# Side-chain edits in a nanobody against a PLAT domain-containing protein

The target is a PLAT domain-containing protein from Flavobacteriales, possibly represented here by a single domain. The site consists of β-strands and an adjoining loop.

Target sequence: MKNLKFVFISFSILLMSCHKHNEATNADITLIEPMEGDTLLFGEELHAEGTIVGDGELHGYSLNMINQTTGETLLTKATSDHAETYSFHEHWVNSVTDTSNVKIIVEVELNHDGDMTSKEINVVCLPQ

Starting nanobody: EVQLVESGGGLVQAGGSLRLSCVASGISSFLAVMAWYRQPPGNERDWVATILGSSTIYADSVKGRFTVSRDNAKNTLYLQMNSLEPEDTATYYCWDEANKIWGQGTLVTVSS

This is the structural model for those sequences.
Amino acid sequence: MKNLKFVFISFSILLMSCHKHNEATNADITLIEPMEGDTLLFGEELHAEGTIVGDGELHGYSLNMINQTTGETLLTKATSDHAETYSFHEHWVNSVTDTSNVKIIVEVELNHDGDMTSKEINVVCLPQ
Amino acid sequence: EVQLVESGGGLVQAGGSLRLSCVASGISSFLAVMAWYRQPPGNERDWVATILGSSTIYADSVKGRFTVSRDNAKNTLYLQMNSLEPEDTATYYCWDEANKIWGQGTLVTVSS
């Protein structure tokens, strides 16, 4: 009789513990392309390609490409979908009008608490 | 629909500080790209700073003097401006990249 009550209580506690354990505490961001310090000629296609692998469930990511000379956002991709991994492969054709430093920033949200990790690289884009 | 309202502008002496605020009404993503621009009198709008998630980027003319930040719970973007110079005199605008909208602007005047 008393054993049945303990079984129900244990089941409830286990469910709550399992839910908490699914959240990521870390993520590994791999940027396959471009590489730090790459130079793109006018008209060349930039491939922003990589993966994000969490040690648990991730709560979204963004990929942004910003012209640091002008402030222009050249490319943006984002999702709030929860997953343990993300893959991205985005394209942009170099159309800058002046020699520009371009920053590629990947950010991932690890959990509900707003913990994040990020990776960034810089490339140079040349005009015609 | 998202709306942006800037505040905190005013008259300040050179060397002084001001903090601008931009309140976003409507839906704002934690990962959203937000920016500050400024338009000096009689000139075009110039980029000042961008924030994306936890990352910040600054125009060369303001690096080390200005700091952009945000409070996601309040849907508010901030620009802390220190060591102000007369060249910083402008109307300051908030920009939401996802929705392609500007705020109304707040005037900052830096006197000699």

All structures and outcomes are computational predictions, and none comes from an assay. Each candidate is compared with its parent, the best design so far. Edited residues belong to the nanobody and their contact partners to the target. Numbering is sequential along each chain, following no antibody scheme.

## 1. Positions 30 and 55

The first candidate has methionine in place of both Phe30, which lies against target Glu109 and Met116, and Ser55, which hydrogen-bonds to Glu107. It behaves in prediction as a binder equivalent to the parent, which is retained. Met30 touches target Gly114 and Met116, while Met55 meets Ile105 and Glu120, perhaps offsetting the lost hydrogen bonds.

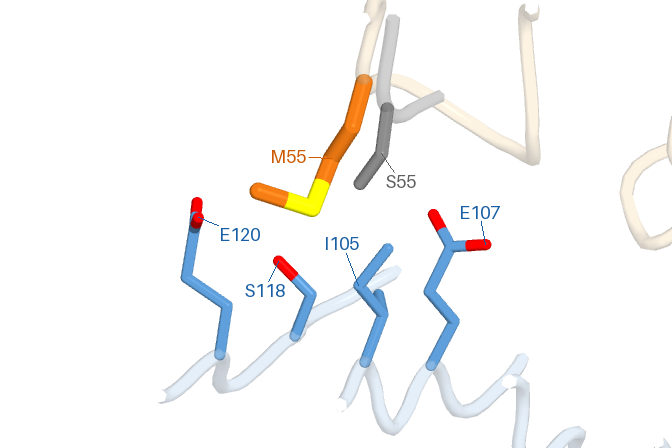
Methionine (orange) in place of Ser55 (gray), with target Ile105, Glu107 and Glu120 (blue). Here and below, any dashes link polar atoms that lie close in one sampled model; some don't hold up in repeat predictions, and the text doesn't count them.

## 2. Position 50

With proline in place of Thr50, a CDR2 residue that grazes target Gly71, predicted recognition is far poorer. Proline reaches target Ile66, but nanobody Ser54 and Ser55 each lose a hydrogen bond to Glu107, suggesting that the rigid ring distorts CDR2.

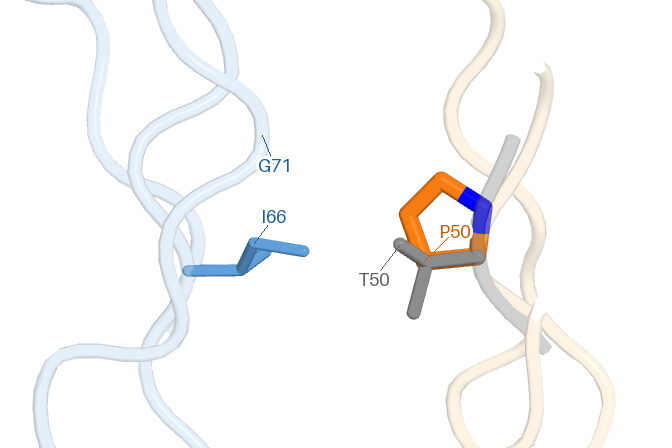
Proline in place of Thr50, with target Ile66 and Gly71.

## 3. Position 52

The edit is glutamine in place of Leu52, which rests on target Ile66 and Ile105. The modelled hold is looser. Glutamine hydrogen-bonds to target Ser62 and touches Asn64, probably a poor exchange for nonpolar packing, and nanobody Ser55 switches from Glu107 to Glu120.

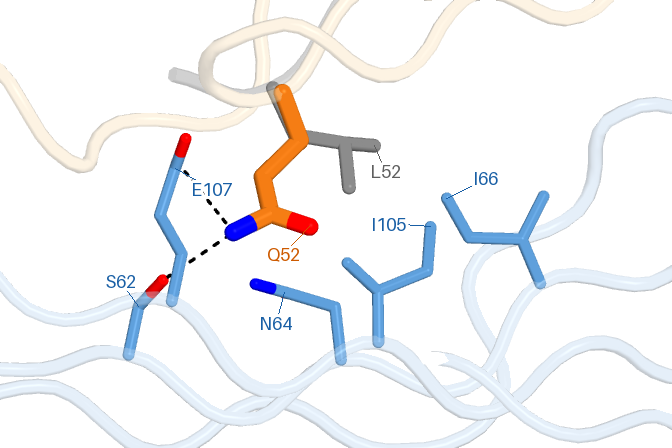
Glutamine in place of Leu52, with target Ser62, Asn64, Ile66 and Ile105.

## 4. Positions 52 and 97

Tryptophan in place of Leu52, beside the two target isoleucines, accompanies asparagine in place of Glu97, the CDR3 contact with target Thr73. The candidate is predicted to be a severely compromised binder. No reliable arrangement of the complex emerges; the bulky ring may crowd the interface, but neither edit is isolated.

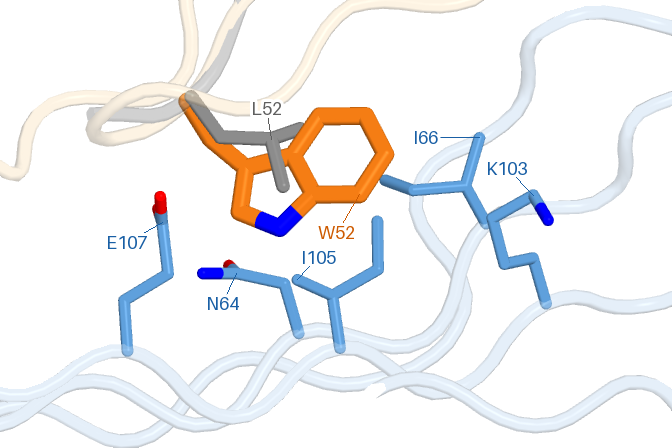
Tryptophan in place of Leu52, overlaid on the parent's pose near target Ile66 and Ile105.

## 5. Positions 52 and 97

Lysine in place of Leu52 and asparagine in place of Glu97 alter those same contacts. Computed recognition is far poorer. The nanobody cannot be placed with confidence, so a penalty for burying lysine's charge remains conjecture.

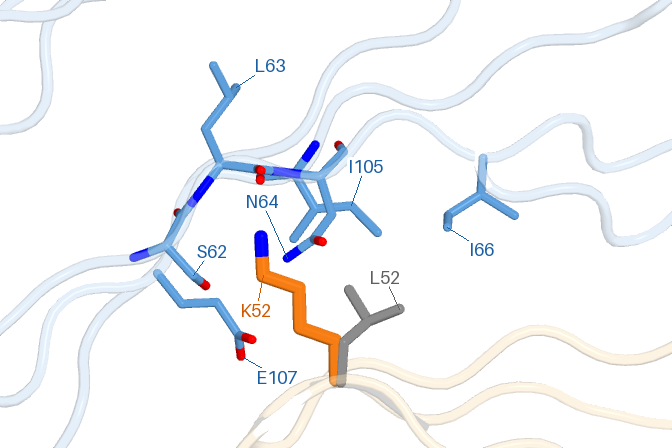
Lysine in place of Leu52, overlaid on the parent's pose near target Ile66 and Ile105.

## 6. Position 97

The sole edit is glutamine in place of Glu97, the neighbour of target Thr73. The expected hold is far looser. Glutamine preserves size while removing charge, but there is no dependable structure to explain the loss.

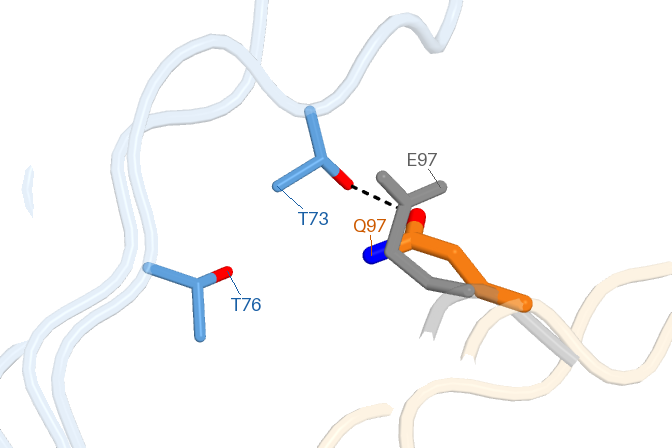
Glutamine in place of Glu97, with target Thr73 and Thr76.

## 7. Position 52

Aspartate in place of Leu52 alters the residue lying on target Ile66 and Ile105. The candidate is modelled as a compromised binder. Aspartate hydrogen-bonds to target Asn64 but sits near Glu107, which probably repels it. Nanobody Ser54 and Ser55 each lose a bond to that glutamate.

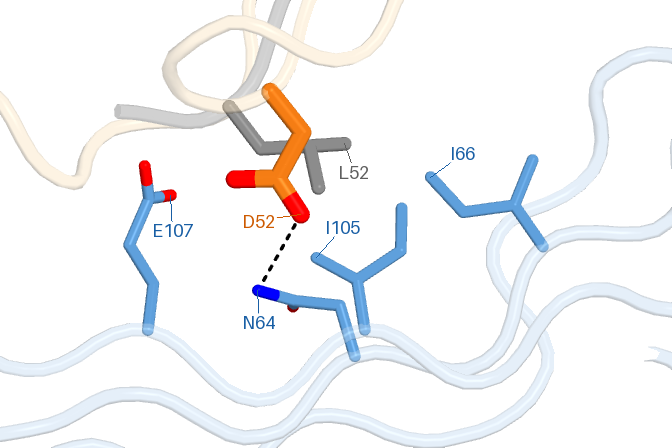
Aspartate in place of Leu52, with target Asn64 and Glu107.

## 8. Position 57

This candidate has leucine in place of Ile57, which contacts target Ile66, Gln68, Lys103 and Ile105. Predicted recognition is better, and the edit is carried forward. The partners are unchanged, so leucine's different branching may simply fit them more comfortably.

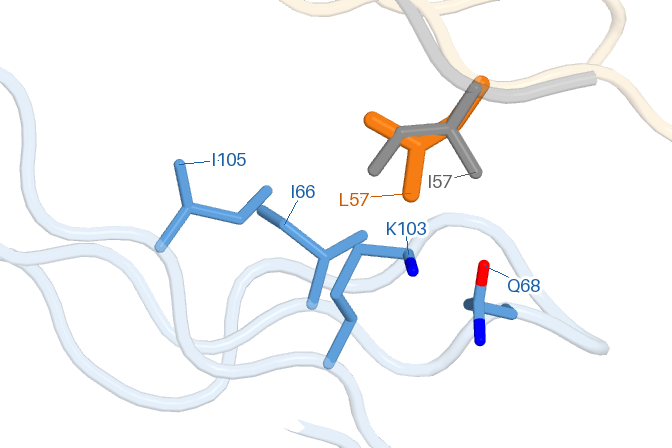
Leucine in place of Ile57, with target Ile66, Gln68, Lys103 and Ile105.

## 9. Position 97

Asparagine in place of Glu97, beside target Thr73, now appears alone. The computed hold is looser. Asparagine still touches Thr73, leaving the decline unexplained by contacts.

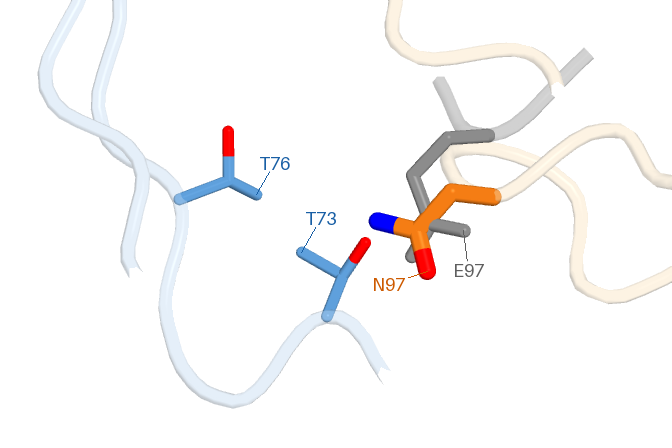
Asparagine in place of Glu97, with target Thr73 and Thr76.

## 10. Positions 33 and 52

Threonine stands in place of Val33, which skims target Asn64 and Thr73, and asparagine in place of Leu52, now against Asn64 and Ile105. The prediction is a severely compromised binder. Thr33 remains peripheral, while Asn52 hydrogen-bonds to target Asn64 and leaves Ile105. Added polarity at either position could be responsible.

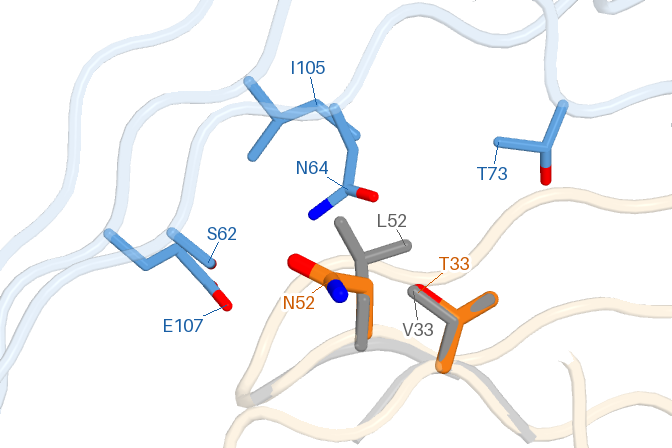
Threonine in place of Val33 and asparagine in place of Leu52, with target Asn64, Thr73 and Ile105.

## 11. Positions 31 and 52

Phenylalanine in place of Leu31, which meets target Tyr61 and Ser62, accompanies methionine in place of Leu52, which meets Asn64 and Ile105. Modelled recognition is intact but no better, and the parent stays. Phenylalanine adds target Gly60 and Glu107, and methionine adds Ile66, so broader contact need not bring a gain.

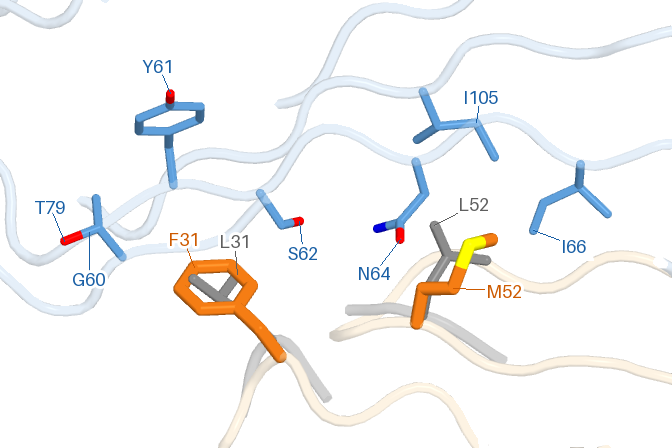
Phenylalanine in place of Leu31 and methionine in place of Leu52, with target Gly60, Tyr61, Ile66 and Ile105.

## 12. Positions 31 and 54

The edits are glutamine in place of Leu31, against target Tyr61 and Ser62, and asparagine in place of Ser54, hydrogen-bonded to Glu107. The predicted hold is looser. Gln31 merely brushes target Thr79 and Ser80, while Asn54 touches Met116 and keeps only the backbone bond to Glu107. Either the lost packing or the lost bond may matter.

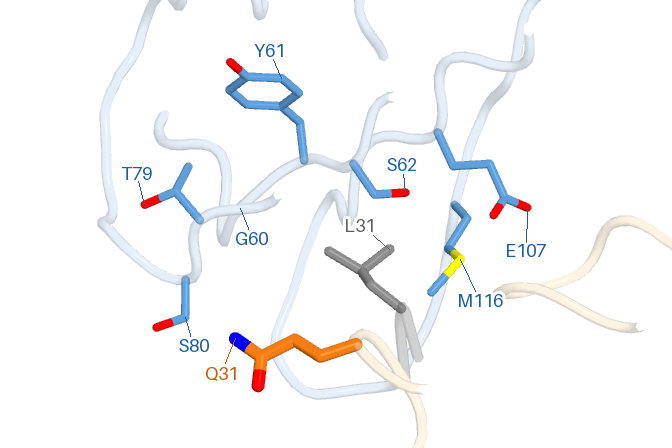
Glutamine in place of Leu31, with target Tyr61, Ser62, Thr79 and Ser80.

## 13. Position 52

Valine in place of Leu52 shortens the side chain facing target Asn64 and Ile105. The candidate behaves in prediction as an improved binder and becomes the parent. Valine keeps Ile105, while nanobody Leu31 reaches target Glu107 and Ser55 gains a hydrogen bond to Glu120. A smaller nonpolar residue may let its neighbours settle closer.

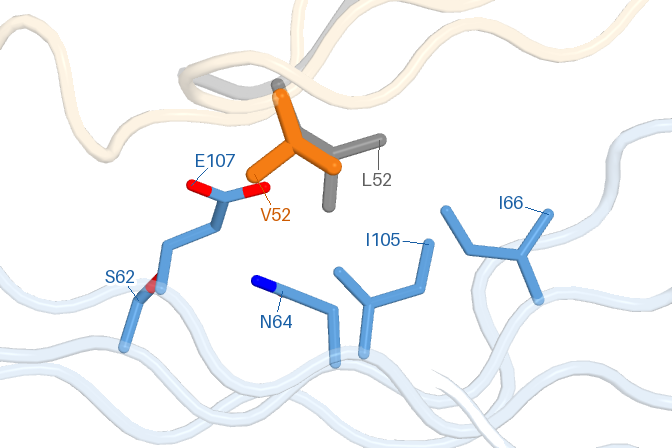
Valine in place of Leu52, with target Asn64 and Ile105.

## 14. Position 54

With isoleucine in place of Ser54, which hydrogen-bonds to target Glu107 and Ser118, computed recognition is essentially unchanged, and the parent stays. Isoleucine retains the backbone bond to Glu107 and leans on Met116, while nanobody Gly53 gains a backbone bond to Glu107. These may balance the missing hydroxyl and reduced packing by nanobody Leu31.

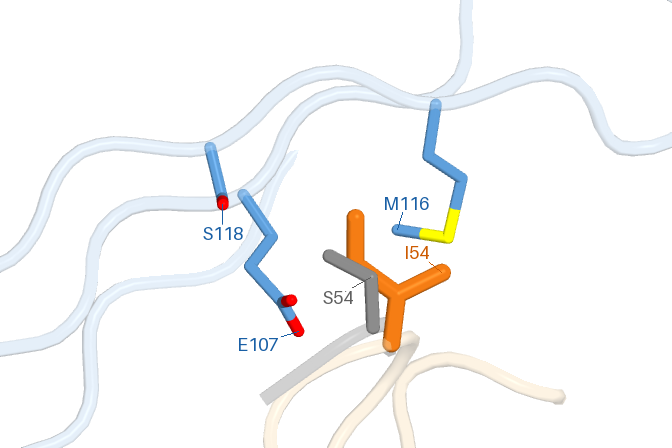
Isoleucine in place of Ser54, with target Glu107, Met116 and Ser118.

## 15. Positions 57 and 97

The edits are isoleucine in place of Leu57, against target Ile66, Gln68 and Lys103, and leucine in place of Glu97, against Thr73. The expected hold is far looser. Those contacts persist and Leu97 adds target Thr76, which does not explain the loss. Reversing the earlier edit at position 57 plausibly contributes.

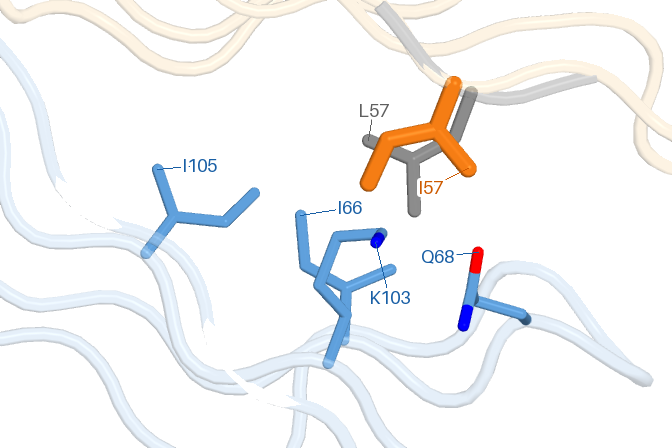
Isoleucine in place of Leu57, with target Ile66, Gln68 and Lys103.

## 16. Position 31

This candidate has valine in place of Leu31, which now spans target Gly60, Tyr61, Ser62 and Glu107. It is modelled as a severely compromised binder. Valine seems too short, making only glancing contact with target Ser62, Glu107 and Met116, and nanobody Ser55 loses its bonds to Glu107.

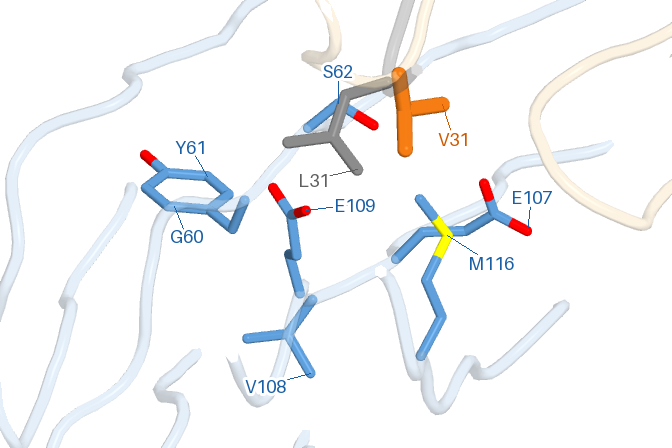
Valine in place of Leu31, with target Gly60, Tyr61, Ser62 and Glu107.

## 17. Positions 30 and 97

Isoleucine in place of Phe30, beside target Met116, accompanies asparagine in place of Glu97, beside Thr73. Predicted recognition is better, and both edits are carried forward. Both contacts persist, nanobody Tyr37 gains a hydrogen bond to the target's Gly71 backbone, and Leu57 regains Ile105. Asn97 alone was unfavourable in an earlier parent, so the gain may reflect Ile30, the pairing or the changed background.

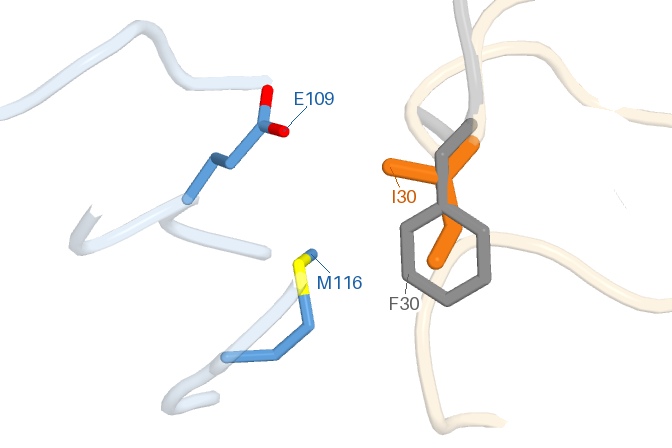
Isoleucine in place of Phe30, with target Glu109 and Met116.

## 18. Position 33

The edit is serine in place of Val33, which now rests against target Asn64. The computed hold is far looser. Serine hydrogen-bonds to target Thr73 instead, apparently too little to repay the lost packing.

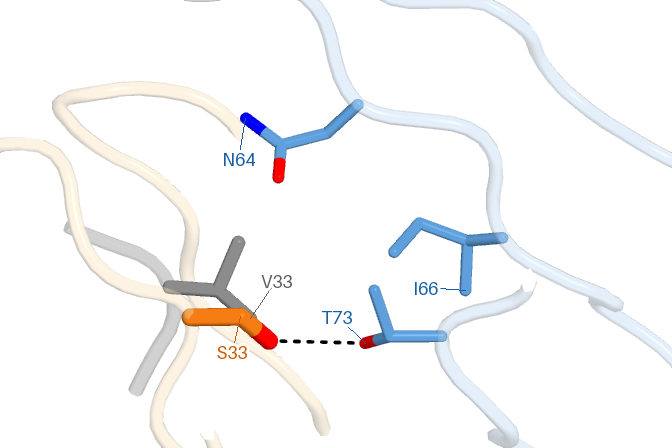
Serine in place of Val33, with target Asn64 and Thr73.

## The resulting design and the target's preferences

Candidate 17 is the best design, combining Ile30, Val52, Leu57 and Asn97. Its predicted binding is far better than that of the starting nanobody, and its interface is modelled with confidence.

Final sequence: EVQLVESGGGLVQAGGSLRLSCVASGISSILAVMAWYRQPPGNERDWVATIVGSSTLYADSVKGRFTVSRDNAKNTLYLQMNSLEPEDTATYYCWDNANKIWGQGTLVTVSS

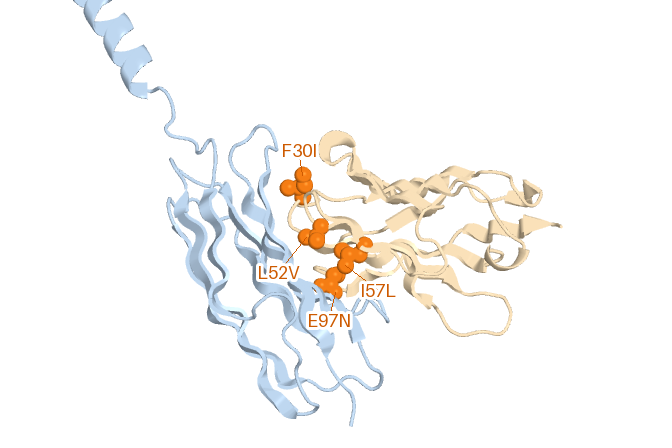
The final complex, with the target pale blue, the nanobody pale orange and side chains differing from the start as orange spheres.

The predictions favour nonpolar side chains of particular shapes against the target's strands. Nanobody position 31 needs the reach of leucine, or perhaps phenylalanine, across target Gly60 to Ser62. Valine suits position 33 against Asn64 and position 52 against Ile105, and leucine suits position 57 among Ile66, Gln68, Lys103 and Ile105.

Around this core, nanobody Ser54 and Ser55 hydrogen-bond to target Glu107, although each can give way to a nonpolar residue in some settings. Framework Tyr37 and Trp47 engage the target loop around Gly71. Nanobody Ile30 and Asn97 are supported only as a pair, and every other candidate edited at position 97 fares worse.

The predictions argue against proline at position 50, a shortened side chain at 31, and polar or charged residues at 33 and 52, even where these form a new hydrogen bond.